# Exploring a minibinder against replication initiator protein A

The target is replication initiator protein A from Lacticaseibacillus, possibly just one domain of it, and the binder is a 68-residue miniprotein.

Target sequence: MERFIYYSKPEVESPDFLKLPKTLIYGRRYSSLISSAKLAYVVLRDRLEWSVRNGCYDENGNVFCIYTNVDLAETLRITATGTVAAIKHSLSDVGLLYQVRVGQNMPNHLYIGQPVDHFNDVATIENKLKSNATEFMPLDDSARGWIQ

Starting design: MRTIKAKVYAQTPYTVYFFDKNSNELLELEDVEPDKDLYLYLEVPEGAKWVSAFDPSGDDEEFDVDKQ

In silico complex, binder last:
Amino acid sequence: MERFIYYSKPEVESPDFLKLPKTLIYGRRYSSLISSAKLAYVVLRDRLEWSVRNGCYDENGNVFCIYTNVDLAETLRITATGTVAAIKHSLSDVGLLYQVRVGQNMPNHLYIGQPVDHFNDVATIENKLKSNATEFMPLDDSARGWIQ
Amino acid sequence: MRTIKAKVYAQTPYTVYFFDKNSNELLELEDVEPDKDLYLYLEVPEGAKWVSAFDPSGDDEEFDVDKQ
Repeated sequence: MERFIYYSKPEVESPDFLKLPKTLIYGRRYSSLISSAKLAYVVLRDRLEWSVRNGCYDENGNVFCIYTNVDLAETLRITATGTVAAIKHSLSDVGLLYQVRVGQNMPNHLYIGQPVDHFNDVATIENKLKSNATEFMPLDDSARGWIQ
Repeated sequence: MRTIKAKVYAQTPYTVYFFDKNSNELLELEDVEPDKDLYLYLEVPEGAKWVSAFDPSGDDEEFDVDKQ
């Protein structure tokens, strides 16, 4: 029987993560995106790190990536190819993706938009969650040592 | 029923997806050949607002039904 592998306090800070912008989760601007679209964004944004190392810049210095619909479907474990088209369309609608045709028999260049939080939704949500947790935390001296 | 003329960039069979305004898939057509000038001539199903044309080499192209 496989043991459950707990995180100890120092192990919580492990290194292999994809970067998910908080406003993609908390921001009202992105509330129309389904979860797989948010994951698609995260995958595409991660590909930009490779793009930087491999000189994928346009003439204006903007970084692009190359990620075919077939590859994106495989990465996200999506079986319906029309679903990837709809995901990319939804990202474009909210300013997170702009794709450019560059020639016959050439893959598209994908520009990945930076998310914005014009209404400060991230701060609002995090303050609400922090306030709720504090209400239910123990207040005696022994419990305070546990919190730190 | 409408027919649109969509410019593509490959002389290959396309898979064409039709979507409504909420991006629900209405219809999928396989093996749609462009003409010699790289145009797809597509009969647009009722309610379709945008189209994705997928080249098996991994390229796709979007068309707004009302702008064609």

The starting design lays its strands against a helical face of the target and the neighboring loop. The binder's Tyr17, Phe19 and Trp50 cover the target helix from Thr81 to His89. An acidic stretch of the binder, Asp59 to Glu62, meets target Asn69, Lys88, His89, Arg101, Pro107 and Asn108, while the binder's Tyr9 leans on Arg101.

Every structure and outcome here comes from a computer prediction, and none was measured in a lab. Each variant is built on and compared with the baseline, the best design so far.

## Y17F/F19Y

What happens if binder Tyr17, which hydrogen-bonds to target Thr81, loses its hydroxyl while Phe19, lying over target Gly82, Ala85 and Ala86, gains one?

Predicted affinity is lower, and the baseline stands. Phe17 keeps only its contact with Gly82, and Tyr19 trades its nonpolar contacts for a hydrogen bond to the Gly82 backbone. Either loss could be responsible.

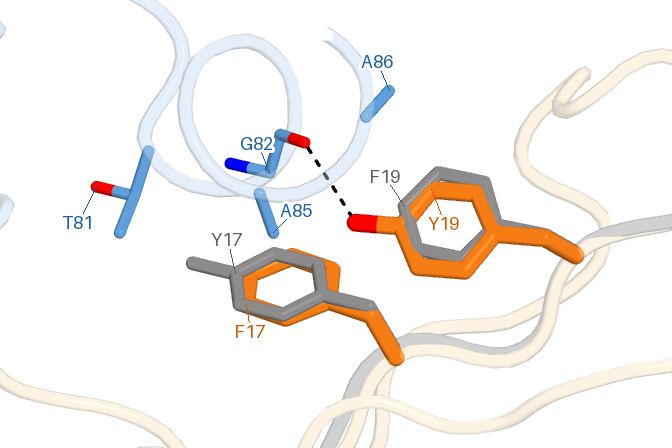
Y17F/F19Y near target Thr81, Gly82, Ala85 and Ala86, with old side chains gray, new ones orange and target residues blue. In every panel, a dashed line is a polar contact in that particular model; the text follows the consensus of the predictions, so the two can differ.

## Y9K/E62H

Binder Tyr9 rests on target Arg101, and Glu62 hydrogen-bonds to target His89. How do lysine and histidine fare in their places?

The variant scores far below the baseline and is dropped. Lys9 adds hydrogen bonds to target Asn105, Met106 and Asn108, and His62 lies against Ala85, Lys88 and His89. Adding a positive charge and removing a negative one probably suits this basic surface poorly, despite the new contacts.

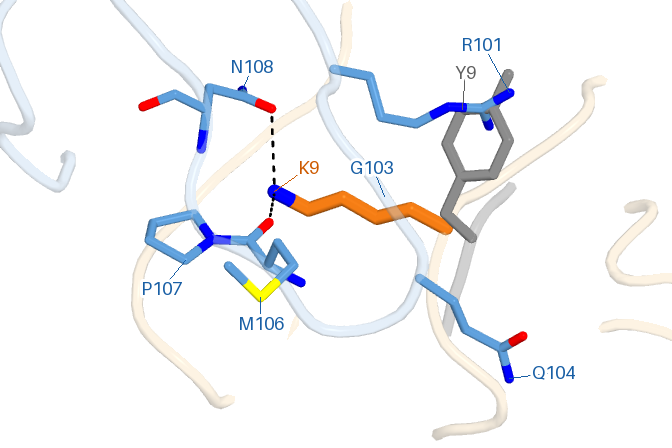
Y9K beside target Arg101, Met106 and Asn108.

## F19S/P56W

What if binder Phe19, which covers target Gly82, Ala85 and Ala86, becomes serine, and Pro56, a loop residue with no lasting target contact, becomes tryptophan?

The pair is predicted to diminish binding sharply and is discarded. The model cannot place the binder reliably, so there are no new contacts to read. Losing the aromatic ring or reshaping the loop could each explain it.

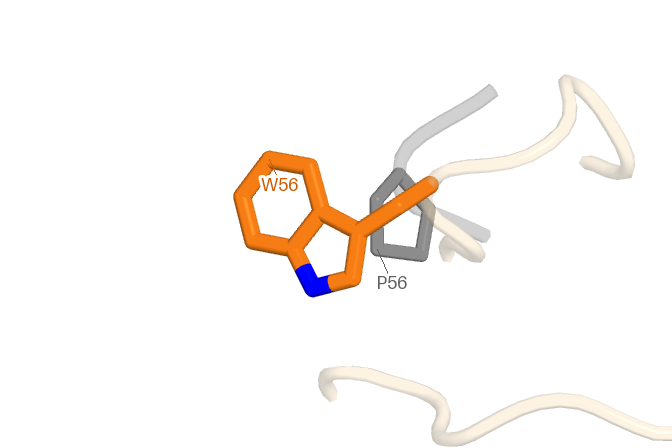
P56W with the variant laid onto the earlier design's pose, with no target residue near enough to draw.

## S52V/F54E

Binder Ser52 only grazes target Ala85, and Phe54 hardly reaches target Asn69 and Val70. What do valine and glutamate do here?

They are predicted to boost binding, and this variant becomes the baseline. Val52 settles against Ala85, and Glu54 hydrogen-bonds to Asn69. The backbone of binder Gly58 also pairs with that of Asn69, though Tyr17 loses its bond to Thr81. Each new side chain seems better matched to its partner, nonpolar to alanine and polar to asparagine, but their shares cannot be separated.

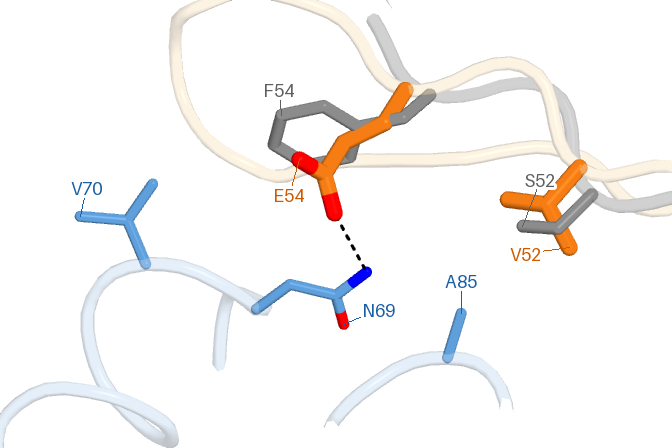
S52V/F54E with target Asn69, Val70 and Ala85.

## Y9Q/G58N

How does the complex respond to glutamine at binder Tyr9, which contacts target Arg101 and Asn105, and asparagine at Gly58, the backbone partner of target Asn69?

By the model, this variant is much less likely to bind, so it is set aside. Gln9 still touches Arg101 but loses the Asn105 bond. Asn58 keeps the backbone pairing and adds contact with Asn69 and Val70. Binder Asp59, however, loses its salt bridge to Arg101 and a bond to Asn108, suggesting that a side chain at 58 may disturb the acidic stretch.

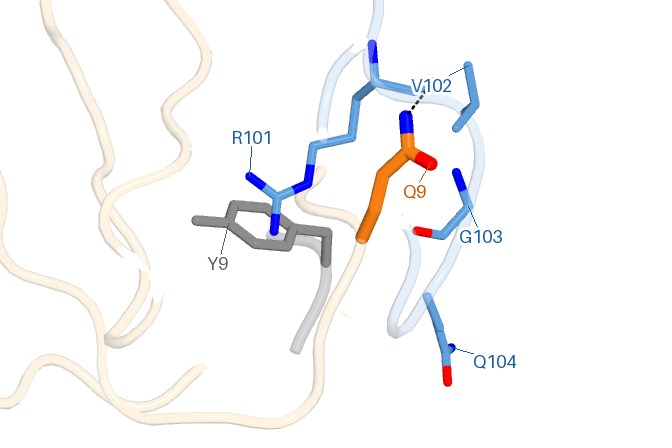
Y9Q near target Arg101, Gly103 and Gln104.

## V52A/E62F

Binder Val52 sits against target Ala85, and Glu62 bonds to target His89. What comes of alanine at the first and phenylalanine at the second?

Predicted affinity is about the same, and the baseline is retained. Ala52 scarcely reaches Ala85, while Phe62 spreads across Ala85, Lys88 and His89. The ring may make up for the smaller side chain and for lost polar contacts, including the bond from binder Glu54 to Asn69.

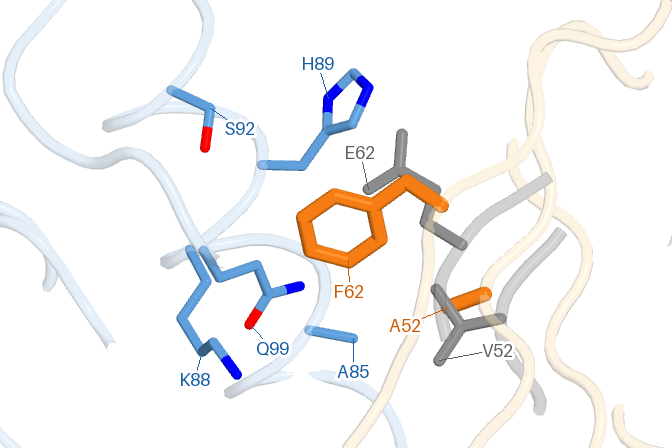
V52A/E62F beside target Ala85, Lys88 and His89.

## F19Y/L38H

What follows when binder Phe19, on target Ala85 and Ala86, becomes tyrosine, and Leu38, against target Gln104, becomes histidine?

The mutations are predicted to destabilize the complex greatly, and neither is kept. Tyr19 again exchanges the alanine contacts for a bond to the Gly82 backbone, and His38 only brushes Gln104. The hydroxyl may pull the ring off its nonpolar patch, although His38 could share the blame.

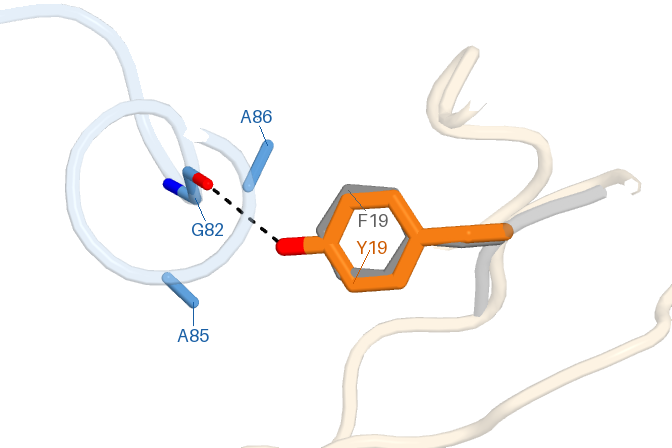
F19Y over target Gly82, Ala85 and Ala86.

## F19M/D59S

Binder Phe19 covers target Ala85 and Ala86, while Asp59 forms a salt bridge with target Arg101 and contacts Pro107 and Asn108. How do methionine and serine compare?

Predicted affinity is far lower, leaving the baseline in place. No dependable binding arrangement emerges. Giving up a flat ring and a negative charge together may weaken both ends of the interface.

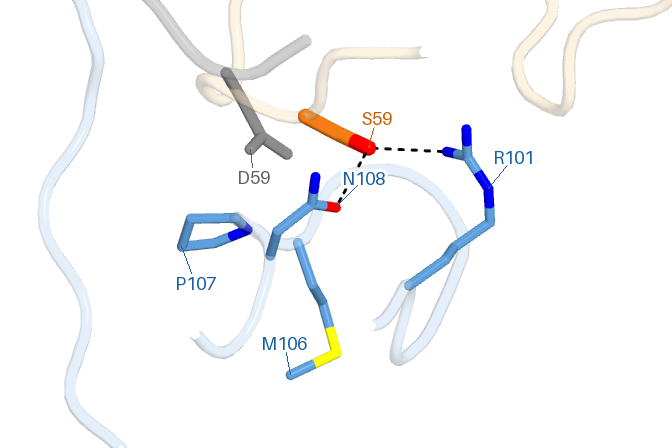
D59S with target Arg101, Pro107 and Asn108.

## G58A/D60A

What does alanine do at both binder Gly58, paired with the target Asn69 backbone, and Asp60, which bonds to target Asn69, Lys88, Gln99, Arg101 and Asn108?

This variant scores far below the baseline and goes no further. Ala58 bonds through its backbone to Arg101 instead of Asn69, and Ala60 retains only a backbone bond to Asn108. Binder Asp59 also loses its salt bridge. Removing the carboxylate from the center of this polar network is a likely cause, with the loss of glycine perhaps adding to it.

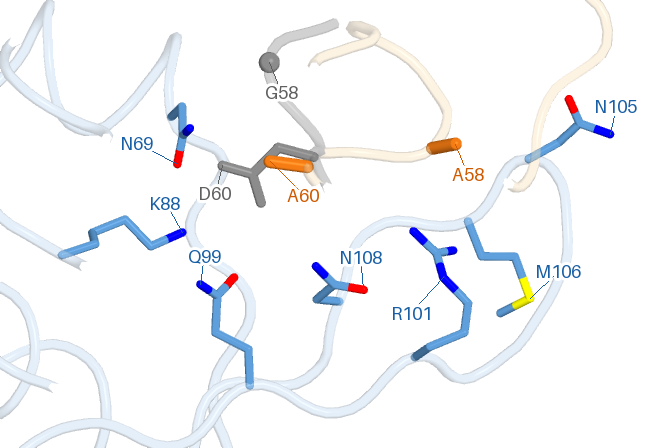
G58A/D60A among target Asn69, Lys88, Gln99, Arg101 and Asn108.

## Y9D/S23N

Binder Tyr9 contacts target Arg101 and Asn105, and Ser23 lies just within reach of target Ala86 and His89. What is the effect of aspartate at 9 and asparagine at 23?

Predicted affinity is higher, and both mutations enter the baseline. Asp9 forms a salt bridge with Arg101, as does binder Asp55, while Asp59 switches from a salt bridge to a backbone bond with that arginine. Asn23 remains peripheral. Charge pairing is the likeliest explanation, and it fits the poor showing of the lysine and glutamine variants at 9.

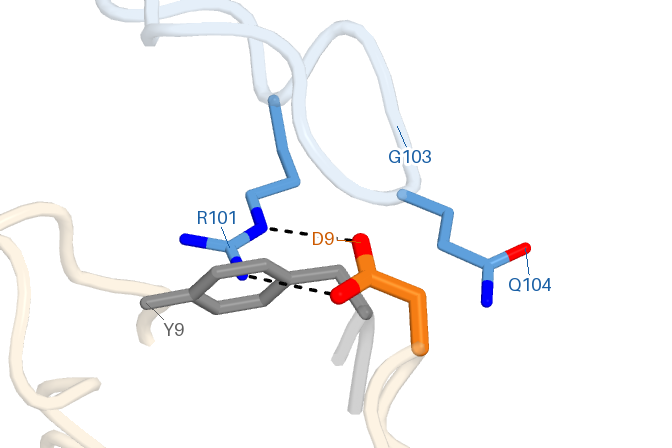
Y9D beside target Arg101, Gly103 and Gln104.

## Y14W/S57N

Binder Tyr14 makes only glancing contact with target Arg101, as does Ser57 with target Thr68. What happens with tryptophan and asparagine in these loops?

The pair is predicted to stabilize the complex and is carried forward as the baseline. Trp14 lies against Arg101, while Asn57 only skims Thr68 and Asn105. A broad aromatic ring is a good partner for arginine, so tryptophan plausibly contributes more, though it is not tested alone.

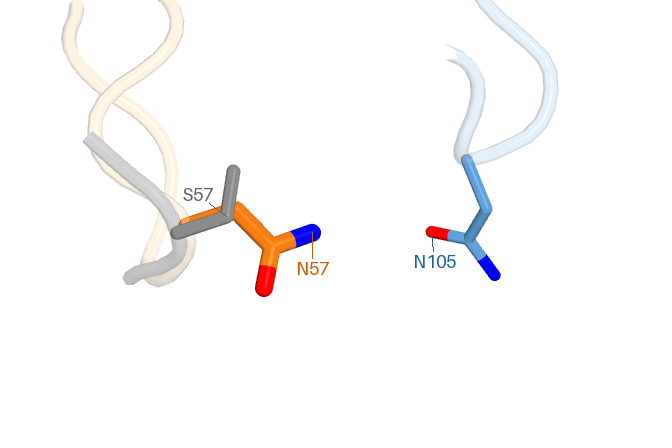
S57N near target Asn105.

## D9N/N57Q

What if binder Asp9, salt-bridged to target Arg101, becomes asparagine, and Asn57, at the fringe of target Thr68 and Asn105, becomes glutamine?

The model finds binding much less likely, so the baseline holds. Asn9 touches Arg101 and bonds to the backbones of Gly103 and Asn105, and the Gln57 backbone bonds to Thr68. But binder Trp14, Asp55 and Asp59 lose their contacts with Arg101, even as Glu61 gains a salt bridge there. The charge at 9 may help organize this whole cluster.

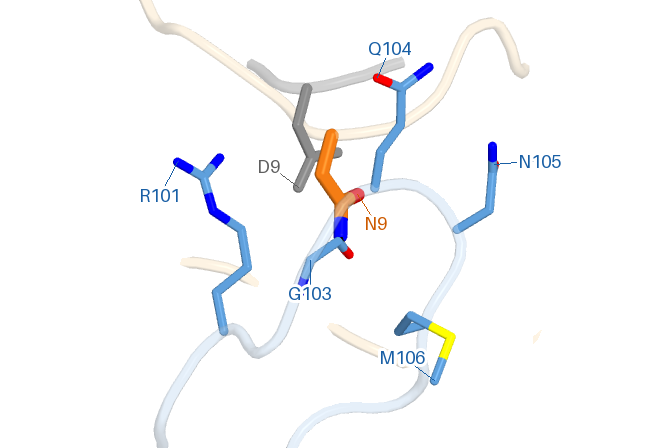
D9N with target Arg101, Gly103 and Asn105.

## Y17F/D60S

Binder Tyr17 lies over target Thr81 and Gly82, and Asp60 links target Asn69, Lys88, Gln99 and Asn108. How do phenylalanine and serine perform?

They are predicted to diminish binding and are not adopted. Phe17 preserves the ring's contacts. Ser60 still bonds to Asn69 and Asn108 but loses Gln99 and the Lys88 salt bridge, making it the more probable cause.

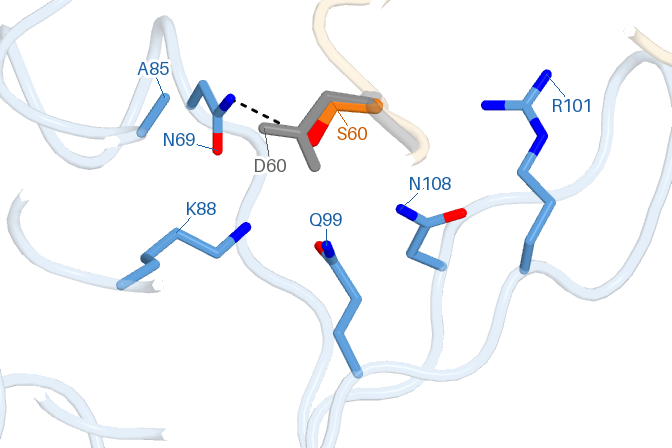
D60S among target Asn69, Lys88, Gln99 and Asn108.

## F19Y/D60E

What results from tyrosine at binder Phe19, over target Gly82, Ala85 and Ala86, together with glutamate at Asp60, the salt-bridge partner of target Lys88?

The variant scores below the baseline, which stays unchanged. Tyr19 bonds to the Gly82 backbone and touches Ala86 but leaves Ala85. Glu60 keeps bonds to Asn69, Gln99 and Asn108, yet misses Lys88. Side-chain length seems to matter at 60 as well as charge, though Tyr19 could account for the drop too.

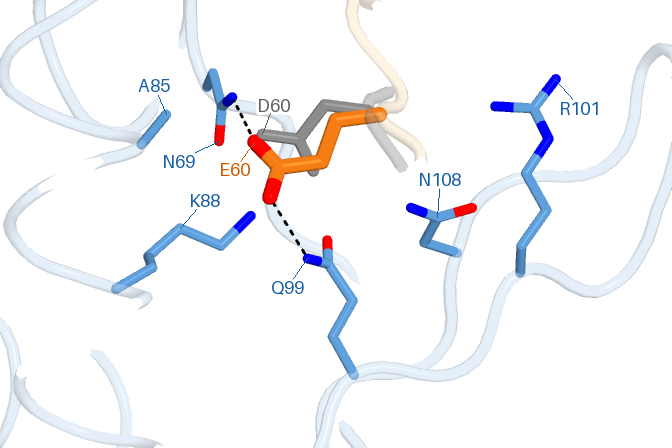
D60E with target Asn69, Lys88, Gln99 and Asn108.

## E25K/E54L

Binder Glu25 is in faint contact with target Gly82, and Glu54 hydrogen-bonds to target Asn69. What do lysine and leucine bring?

Predicted affinity falls steeply, and the variant is dropped. Lys25 finds no stable partner, and Leu54 hardly meets Asn69 or Thr81. Binder Gly58 also loses its backbone-to-backbone pairing with Asn69. The Glu54 bond disappeared in V52A/E62F at no net cost, so the shift toward positive charge may matter more than that bond alone.

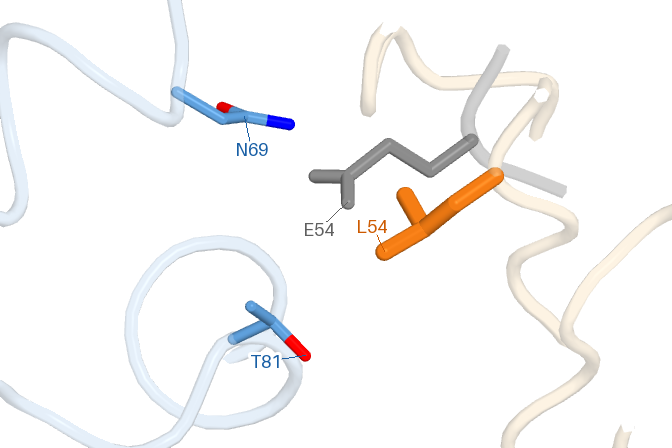
E54L near target Asn69 and Thr81.

## W50Y/D59K

How does the design fare with tyrosine at binder Trp50, which spans target Ala86 and His89, and lysine at Asp59, which contacts target Arg101, Pro107 and Asn108?

The complex is predicted to be strongly destabilized, so the baseline remains. Tyr50 reaches only His89. Lys59 bonds to the backbones of Gly103, Gln104 and Met106, but brings its positive charge close to Arg101. Repulsion and reduced coverage of the helix probably outweigh the new bonds.

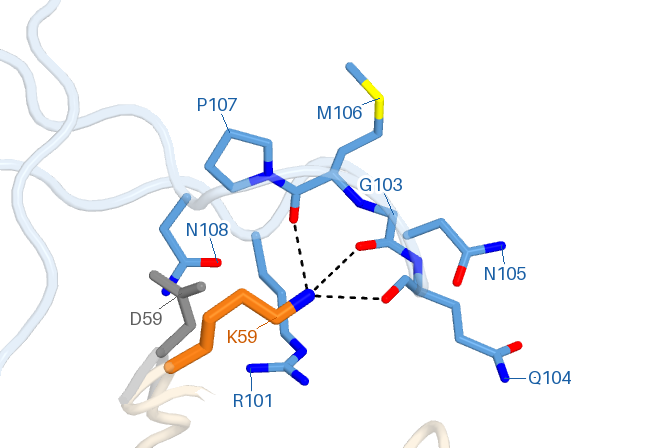
D59K beside target Arg101, Gly103, Gln104 and Met106.

## D55G/D60Y

Binder Asp55 forms a salt bridge with target Arg101, and Asp60 forms one with target Lys88 amid its hydrogen bonds. What happens with glycine and tyrosine instead?

Binding is far less likely by the model, and neither mutation is kept. Gly55 has no consistent target contact. Tyr60 rests against Ala85, Gln99 and Asn108 without the former polar bonds, and binder Trp14 and Gly58 lose hold of Arg101 and Asn69, respectively. Bulk appears to be a poor substitute for these charges.

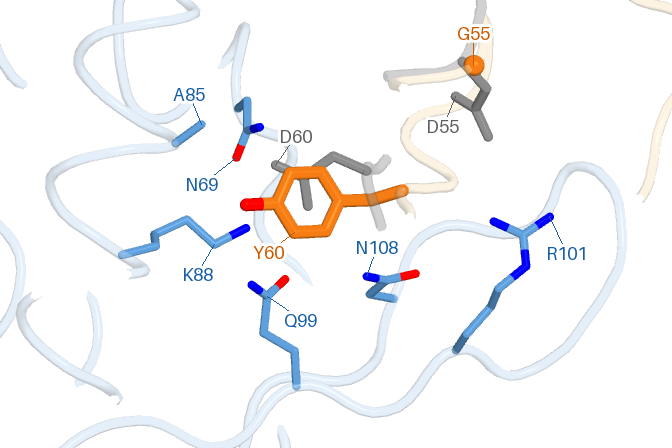
D55G/D60Y with target Asn69, Lys88, Gln99, Arg101 and Asn108.

## The final design and what the target favors

The best design overall combines S52V/F54E, Y9D/S23N and Y14W/S57N. It scores far above the starting design, and its interface is predicted with confidence.

Final design: MRTIKAKVDAQTPWTVYFFDKNNNELLELEDVEPDKDLYLYLEVPEGAKWVVAEDPNGDDEEFDVDKQ

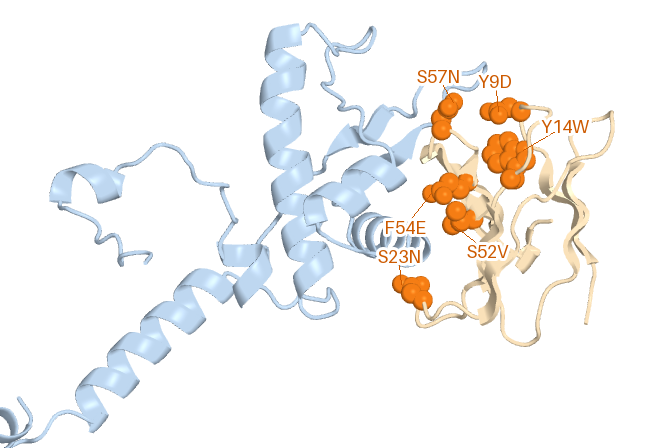
The whole final complex, with the target pale blue, the binder pale orange and side chains that differ from the start as orange spheres.

Because the mutations came in pairs, preferences at single positions are inferences. Along the target helix, the predictions favor aromatic cover: binder Tyr17 over Thr81 and Gly82, Phe19 over Gly82, Ala85 and Ala86, and Trp50 over Ala86 and His89. Val52 adds nonpolar contact with Ala85. That position and 62 show some latitude, since alanine and phenylalanine are tolerated there together.

Around target Arg101, the predictions favor negative charge from binder Asp9 and Asp55, with the Trp14 ring alongside and Asp59 reaching Pro107 and Asn108. At target Asn69, they favor binder Glu54 and the backbone of Gly58. Binder position 60 does best as aspartate, which links target Asn69, Lys88, Gln99 and Asn108.

The predictions argue against adding lysine near this basic surface, removing the acids around Arg101, giving position 58 a side chain, or replacing Phe19 or Asp60 even with close relatives. Extra hydrogen bonds do not appear to compensate for a mismatched charge or lost nonpolar contact.